# Designing a minibinder against a putative anti-sigma B factor from Roseovarius

Target sequence: MTDQSDPIGFALALRANPLAVRTALADTRGWLASRRLTEAFCSTVEIAVAEALNNVVEHAYYRRREAGFSLVARPFGDILYIEIRDKGHAMPDHRLPDTPPPEPGEDRASLPEGGFGWHLIRSLADTLTYRREGEENCLILGFTISPETRLPRDG

Starting binder sequence: MELVEIPVLNAAVGKVVSVIVPYDPDNPYVTVEVEAGGKTFELDLEIEKDEDRTKVFYNARRLN

Predicted starting complex, target first:
């Protein structure tokens, strides 16, 4: 075997518009469907990506109509990496919020701004990393691929 | 001919390499060579673009 090709990847760049997050999720869902992964795994990835993109729009472009972002999905080894970049405002102290999970029965209106979505992402993704690189925010989610998350091959 | 900038290859975990390629809606396939992290890759790109969105499916082949 002389072929040293990397796995098929997916990339997306969007300009700001009212449907940008919805469009990105639809495109991501379509690509995930082509990867022979279980529905449960795809749903986990989709929910985490949705929360991540909503946080990007809410935080990075709070008062901007020209928000834009890119998303790159790429398997590497046994991990699916989703990398989201934007040129919006940096997170305070260049860190994600470290807010504890809400208690059962806690009023959603009492939650810290922006803390709920990051907690959900941390519960869904196996890894979550944020950095500010020059003028860009870079958010990386990792999801472990295993025999349990793959569909059997068809005959 | 329209030139588009596409974020693609992650040569190391957490990095994206951007390429600038020509886009032709009647033949939206481009092959390019890129260098990242001391490695050389050949990327086969299938590009779908409209006014607000560029979507790419790609396969990468390491050459060295």
């Amino acid at each position: 075997m002389t072929d040293q090709s990397d796995p098929i990847g997916f990339a997306l760049a969007l300009r700001a518009n009212p449907l940008a997050v919805r469009t990105a999720l639809a495109d991501t869902r379509g690509w995930l469907a082509s990867r022979r992964l279980t529905e449960a795994f795809c749903s986990t990835v989709e929910i985490a990506v949705a929360e991540a993109l909503n946080n990007v729009v809410e935080h990075a472009y709070y008062r901007r109509r020209e928000a834009g972002f890119s998303l790159v999905a790429r398997p590497f080894g046994d991990i699916l990496y989703i990398e989201i970049r934007d040129k919006g405002h940096a997170m305070p102290d260049h860190r994600l919020p470290d807010t504890p999970p809400p208690e059962p029965g806690e009023d959603r209106a009492s939650l810290p701004e922006g803390g709920f979505g990051w907690h959900l992402i941390r519960s869904l993704a196996d890894t979550l990393t944020y950095r500010r690189e020059g003028e860009e925010n870079c958010l990386i989610l990792g999801f472990t691929i295993s025999p349990e998350t793959r569909l059997p091959r068809d005959g | 001919m329209e030139l588009v900038e596409i974020p693609v290859l992650n040569a190391a975990v957490g990095k994206v390499v951007s390429v600038i390629v020509p886009y032709d809606p009647d033949n939206p396939y481009v092959t390019v060579e890129v260098e990242a992290g001391g490695k050389t890759f050949e990327l086969d790109l299938e590009i779908e673009k409209d006014e607000d969105r560029t979507k790419v499916f790609y396969n990468a082949r390491r050459l060295n």

All structures, and all judgments of whether binding rises, falls or holds steady, are computed rather than measured.

## 1. N10Q, V13M and R53G

How does the starting binder, our first template, respond to N10Q, V13M and R53G?

Result: The variant ranks lower. In the template, binder N10 grazes target R74 and E83, V13 rests on target F76, and R53 lies against target L12 and L14 while pairing with D27. Glycine cannot replace that packing or charge, but the variant has no reliable pose, so the cause stays uncertain.

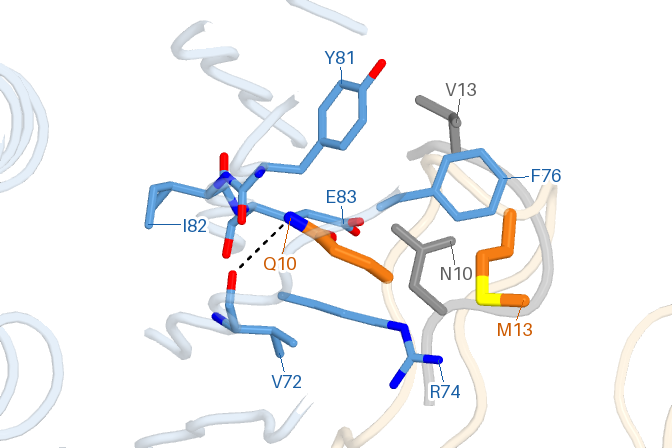
N10Q and V13M near target R74, F76 and E83, with old side chains gray, new ones orange and target residues blue. In every panel, a dashed line is a polar contact in that particular model; the description keeps to bonds found in a majority of the models.

## 2. A12E, V16T and T54I

What happens with A12E in a binder loop, plus V16T and T54I in strands?

Result: Predicted binding is improved, and this variant becomes the template. Binder V16 only packed against target E83, whereas the similarly sized threonine hydrogen-bonds to it, a plausible source of the gain. E12 brushes target F76, which alanine did not, and I54 keeps the backbone hydrogen bond to target A13. Binder L9 and N59 also gain contacts, and no substitution can be credited alone.

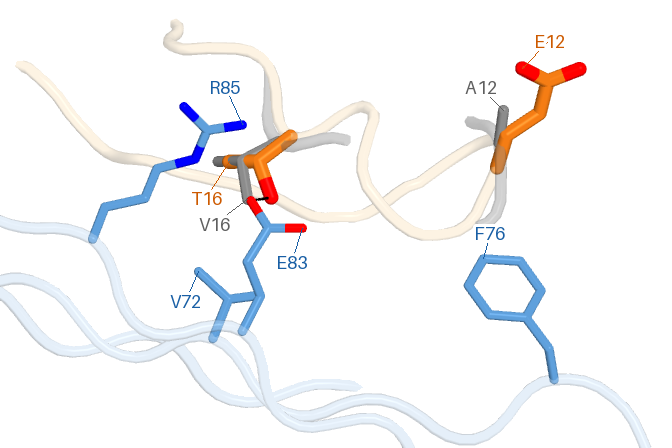
V16T and A12E with target V72, F76, E83 and R85.

## 3. I54V, K55G and Y58F

How do I54V, K55G and Y58F, all in the binder's last strand, fare?

Result: The variant is inferior by the score. Binder positions 54 and 58 keep their backbone bonds, and F58 even adds packing on target V72. K55, however, lay across target F10 and L12 and formed a salt bridge with D27, while glycine hardly reaches the target. Losing lysine's greasy stem and charged tip is the likeliest explanation.

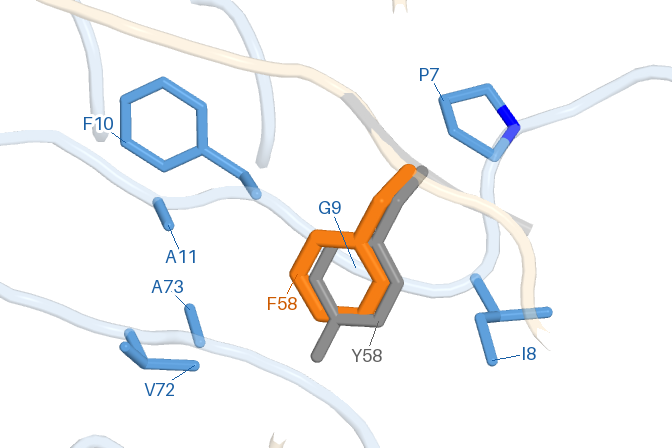
Y58F beside target I8, G9, F10 and V72.

## 4. G14L and Y58H

What follows from G14L in the binder's second strand together with Y58H?

Result: Predicted binding is reduced. Binder L14 packs on target Y81, but the backbone hydrogen bond from G14 to target R131 disappears. H58 stays on target G9 and F10 yet lets go of I8, as does binder N59. Either the added bulk at 14 or the smaller, more polar ring at 58 could be responsible.

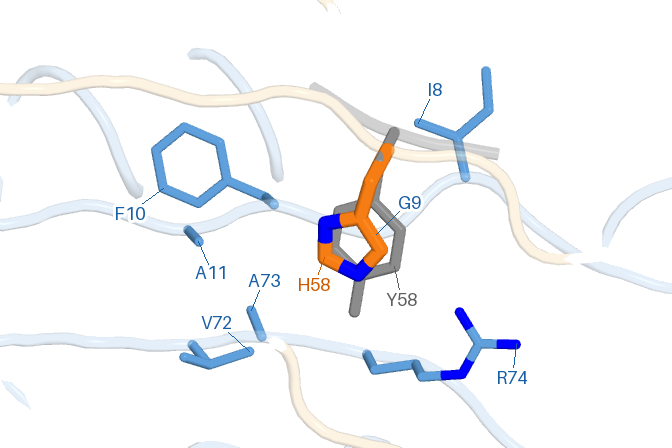
Y58H beside target I8, G9 and F10.

## 5. R53A and N59Q

Where does the binder rank with R53A and N59Q?

Result: It falls below the template. Binder A53 still touches target L14 but cannot form arginine's salt bridge with D27. Q59 packs on target I8 instead of hydrogen-bonding to its backbone, and binder positions 57 and 59 both leave target P7. The missing polar links probably matter, though their shares cannot be separated.

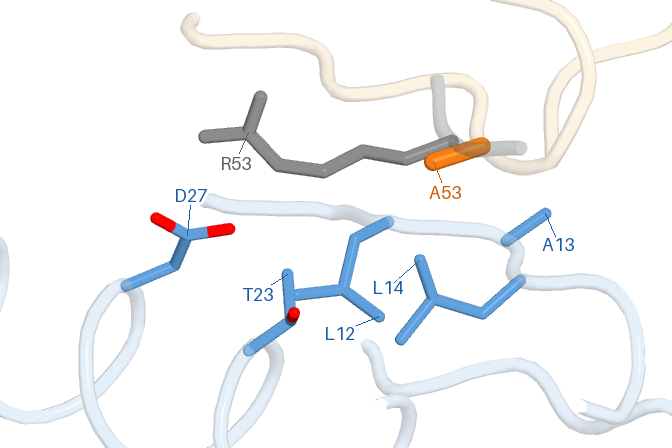
R53A near target L12, L14 and D27.

## 6. D52E and R53D

What do the neighboring binder substitutions D52E and R53D do?

Result: This variant ranks lower. Binder E52 gains a salt bridge with target R15 in place of D52's backbone pairing, and D53 hydrogen-bonds to the R15 backbone. The bridge to target D27 is gone, however, suggesting that this acidic patch prefers a positive partner at 53.

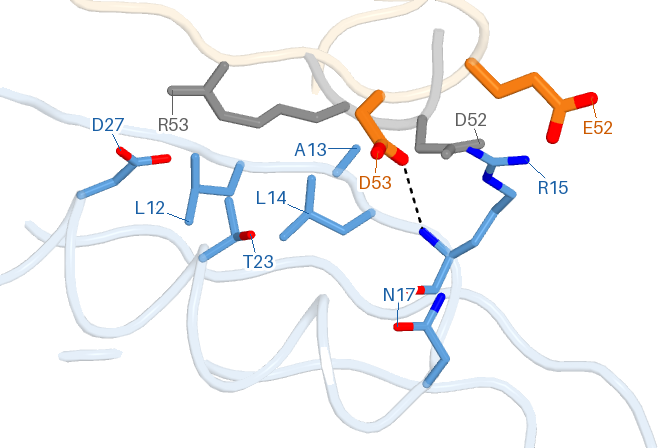
R53D and D52E near target L14, R15 and D27.

## 7. T16V and D44E

What if T16V restores the binder's original valine, alongside D44E?

Result: By the score, the variant is inferior. Binder V16 packs on target E83 and R85 but lacks the hydroxyl that bonded to E83. Position 44 has no lasting target contact with either acid, so the lost hydrogen bond is the more likely cause.

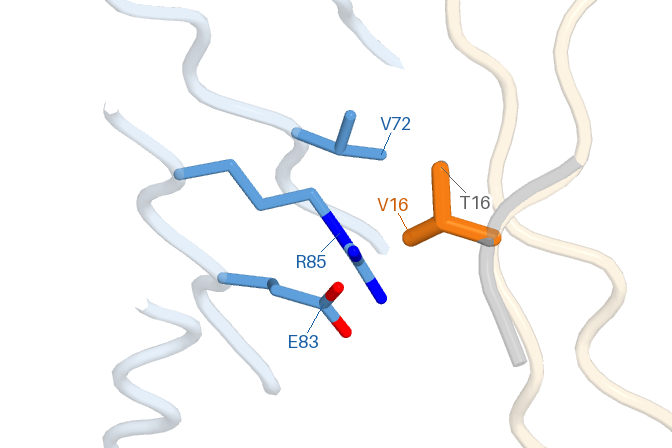
T16V with target V72, E83 and R85.

## 8. G14N and T16V

How does T16V fare when paired with G14N in the same binder strand?

Result: The pair reduces predicted binding. Binder N14 only skims target Y81 and, like leucine earlier, gives up the backbone bond to target R131. V16 sits against target V72 and E83 without a hydrogen bond. Both losses may contribute.

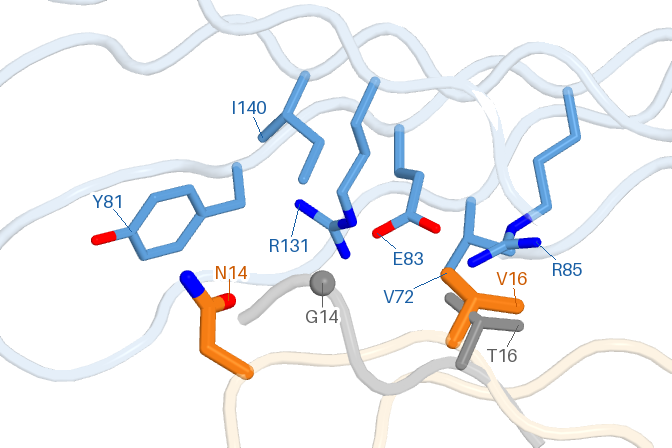
T16V and G14N with target V72, Y81, E83 and R131.

## 9. E12Q and V13W

What is the effect of E12Q and V13W in the binder's first loop?

Result: The variant ranks below the template. Binder Q12 packs more fully on target F76 than glutamate did. But where V13 nestled against target F76 and Y81, tryptophan finds no stable contact, and binder L9 leaves target R74. The large ring may not fit where valine did.

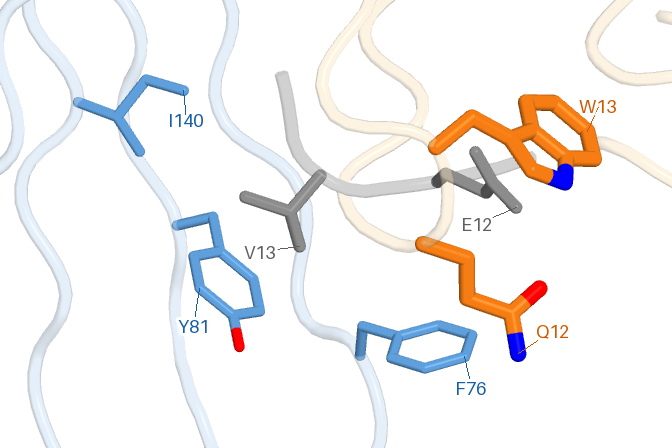
E12Q and V13W near target F76 and Y81.

## 10. T16V and I54M

What comes of combining T16V with I54M on the binder?

Result: Predicted binding is reduced. Binder M54 preserves the backbone bond to target A13, while V16 trades the E83 hydrogen bond for packing on target E83 and R85. Added contacts from binder A11 and Y58 apparently do not compensate. Every return to valine so far ranks lower, which supports threonine, although T16V is never tested alone.

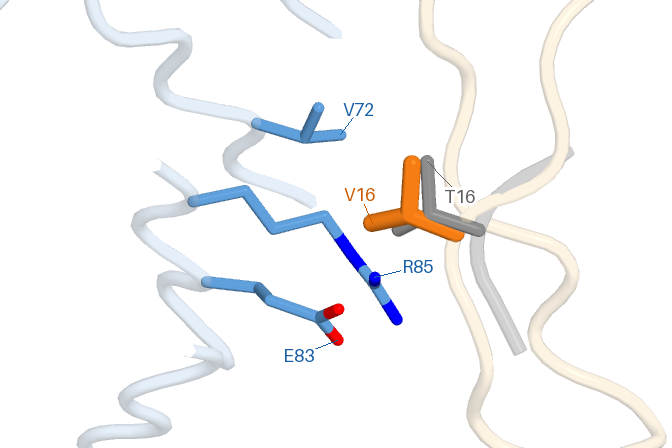
T16V beside target V72, E83 and R85.

## 11. N10D and V13R

How does the binder respond to the charges introduced by N10D and V13R?

Result: The variant is inferior by the score. Neither new side chain settles on the target, so binder N10's light touch on target R74 and F76 and V13's packing on F76 and Y81 vanish. Binder Y58 and N59 also lose their hydrogen bonds to target I8. The aromatic patch may suit compact valine better than a long, charged residue.

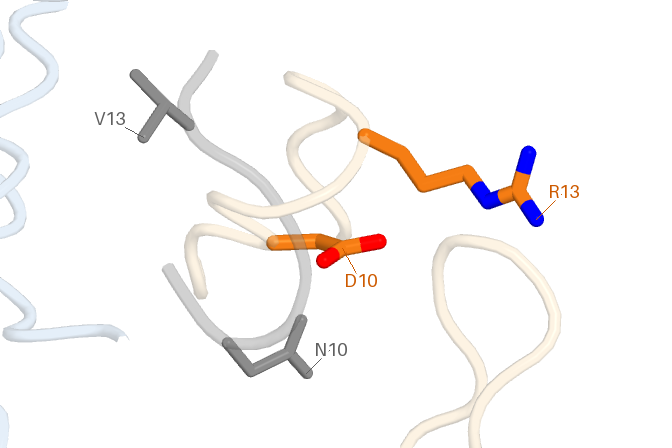
N10D and V13R, with the old binder laid onto the new pose and no target residue close enough to draw.

## 12. P7R and N10I

What do P7R and N10I bring to the binder's first strand?

Result: The variant ranks higher and is carried forward as the template. Binder P7 packed on target V72; arginine instead lies along target R85 and forms a salt bridge with E136, which may outweigh the nearby like charge. I10 makes no persistent target contact, so any benefit from it is probably indirect. Binder A11 gains target F76 and Y58 gains V72 and R74, while L9 loses R74.

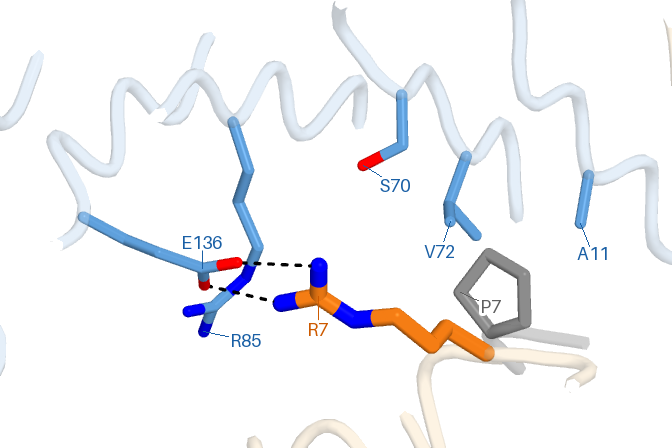
P7R with target V72, R85 and E136.

## 13. Y29L, V56F and Y58M

How does the binder fare with Y29L, V56F and Y58M?

Result: It ranks far lower. In the template, binder Y29 is off the interface, V56 pairs with the backbone of target A11, and Y58 bonds to target G9 while covering F10, V72 and R74. Crowding at 56 or losing the ring at 58 could disturb the strand pairing, but without a trustworthy pose this remains a guess.

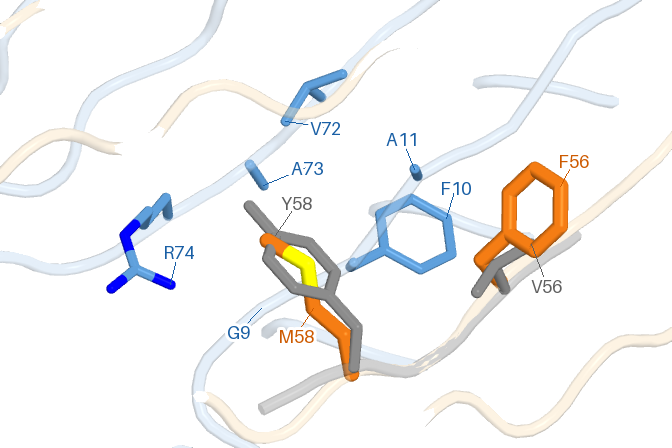
Y58M and V56F near target G9, F10, A11 and V72.

## 14. F57M, Y58T and A60V

What happens when the binder's last strand carries F57M, Y58T and A60V?

Result: Predicted binding is greatly reduced. Binder F57 packed on target F10 and W31; methionine keeps W31 and touches I8 but loses F10. T58 retains the backbone bond to target G9 and hydrogen-bonds to R74, where V60 also packs, yet tyrosine's broad packing is gone. The new contacts seem a poor exchange for the aromatic rings.

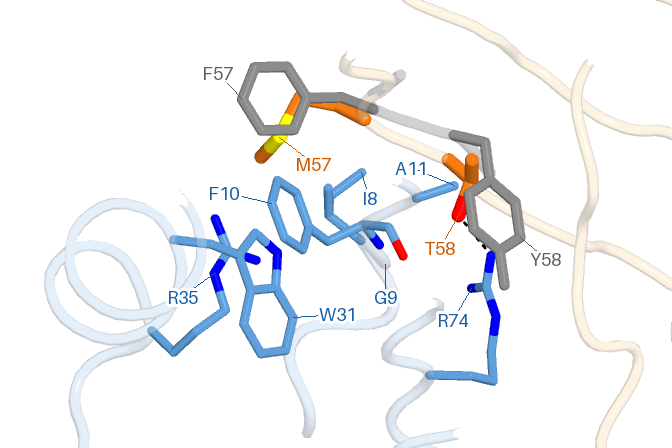
Y58T and F57M near target G9, F10, W31 and R74.

## 15. D44E and R62Q

Do D44E and R62Q change the binder's standing?

Result: The variant is superior by the score and becomes the template. Binder E44 just grazes target Q4, which aspartate did not, and position 62 stays off the target, so direct contacts explain little. Elsewhere, binder L9 and A11 pack on target R74 and E12 forms a salt bridge with it, as Y58 moves off it. That rearrangement may account for the gain.

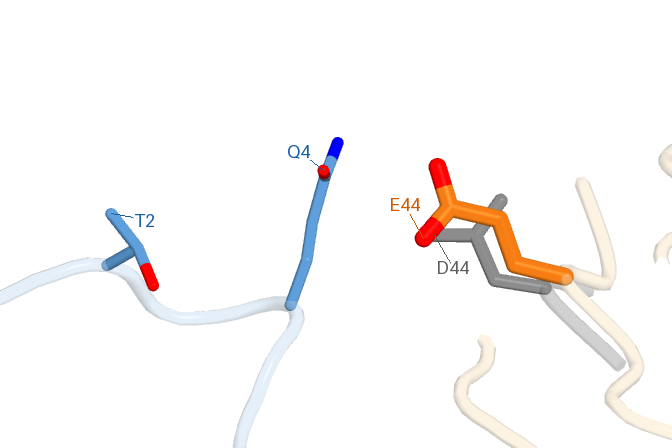
D44E near target T2 and Q4.

## 16. L9I, I54R and K55I

What results from the binder substitutions L9I, I54R and K55I?

Result: The variant ranks far below the template, and its placement on the target is unresolved. Binder L9 had packed on target V72 and R74, I54 had paired with the A13 backbone, and K55 had covered F10 and L12 while bridging to D27. Isoleucine cannot make that bridge, echoing K55G, but any of these substitutions could be involved.

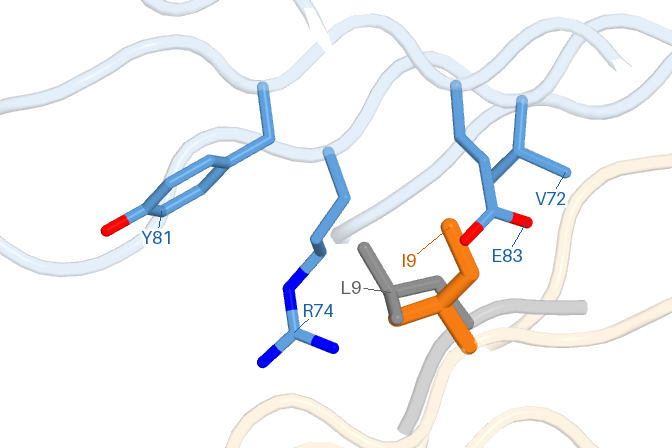
L9I near target V72 and R74, with the variant laid onto the earlier design's pose.

## The overall best design

Variant 15 carries P7R, N10I, A12E, V16T, D44E, T54I and R62Q. It ranks far higher than the start, and its interface is predicted with confidence.

Final binder sequence: MELVEIRVLIAEVGKTVSVIVPYDPDNPYVTVEVEAGGKTFELELEIEKDEDRIKVFYNARQLN

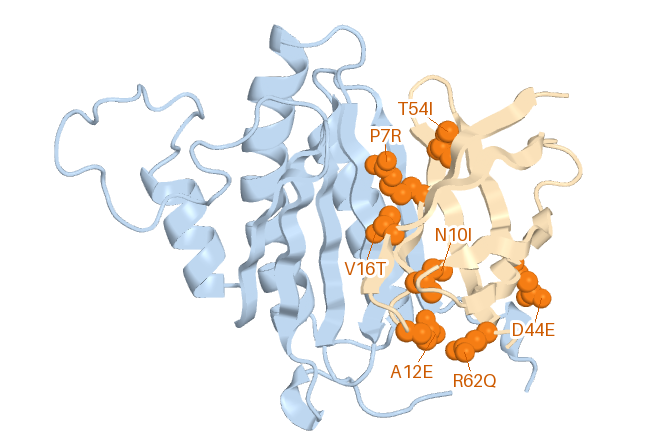
The whole final complex, with the target pale blue, the binder pale orange and side chains that differ from the start as orange spheres.

## What this target wants from a binder

The predictions favor backbone pairing between binder residues 52 to 59 and the target stretch from I8 to R15. Along it, they favor long, positive side chains at binder 53 and 55, which cover target F10, L12 and L14 and pair with D27. They also favor aromatic rings at 57, against target F10 and W31, and at 58, over G9, F10 and V72.

Across the target's sheet, the preferred binder offers arginine at 7 for E136, leucine at 9 for V72 and R74, glutamate at 12 for R74, and threonine's hydroxyl at 16 for E83.

The predictions disfavor removing the positive charge at binder 53 or 55, replacing the rings at 57 and 58 with nonaromatic residues, enlarging V13 or G14, and restoring valine at 16. Because substitutions were always tested in groups, each preference is an inference.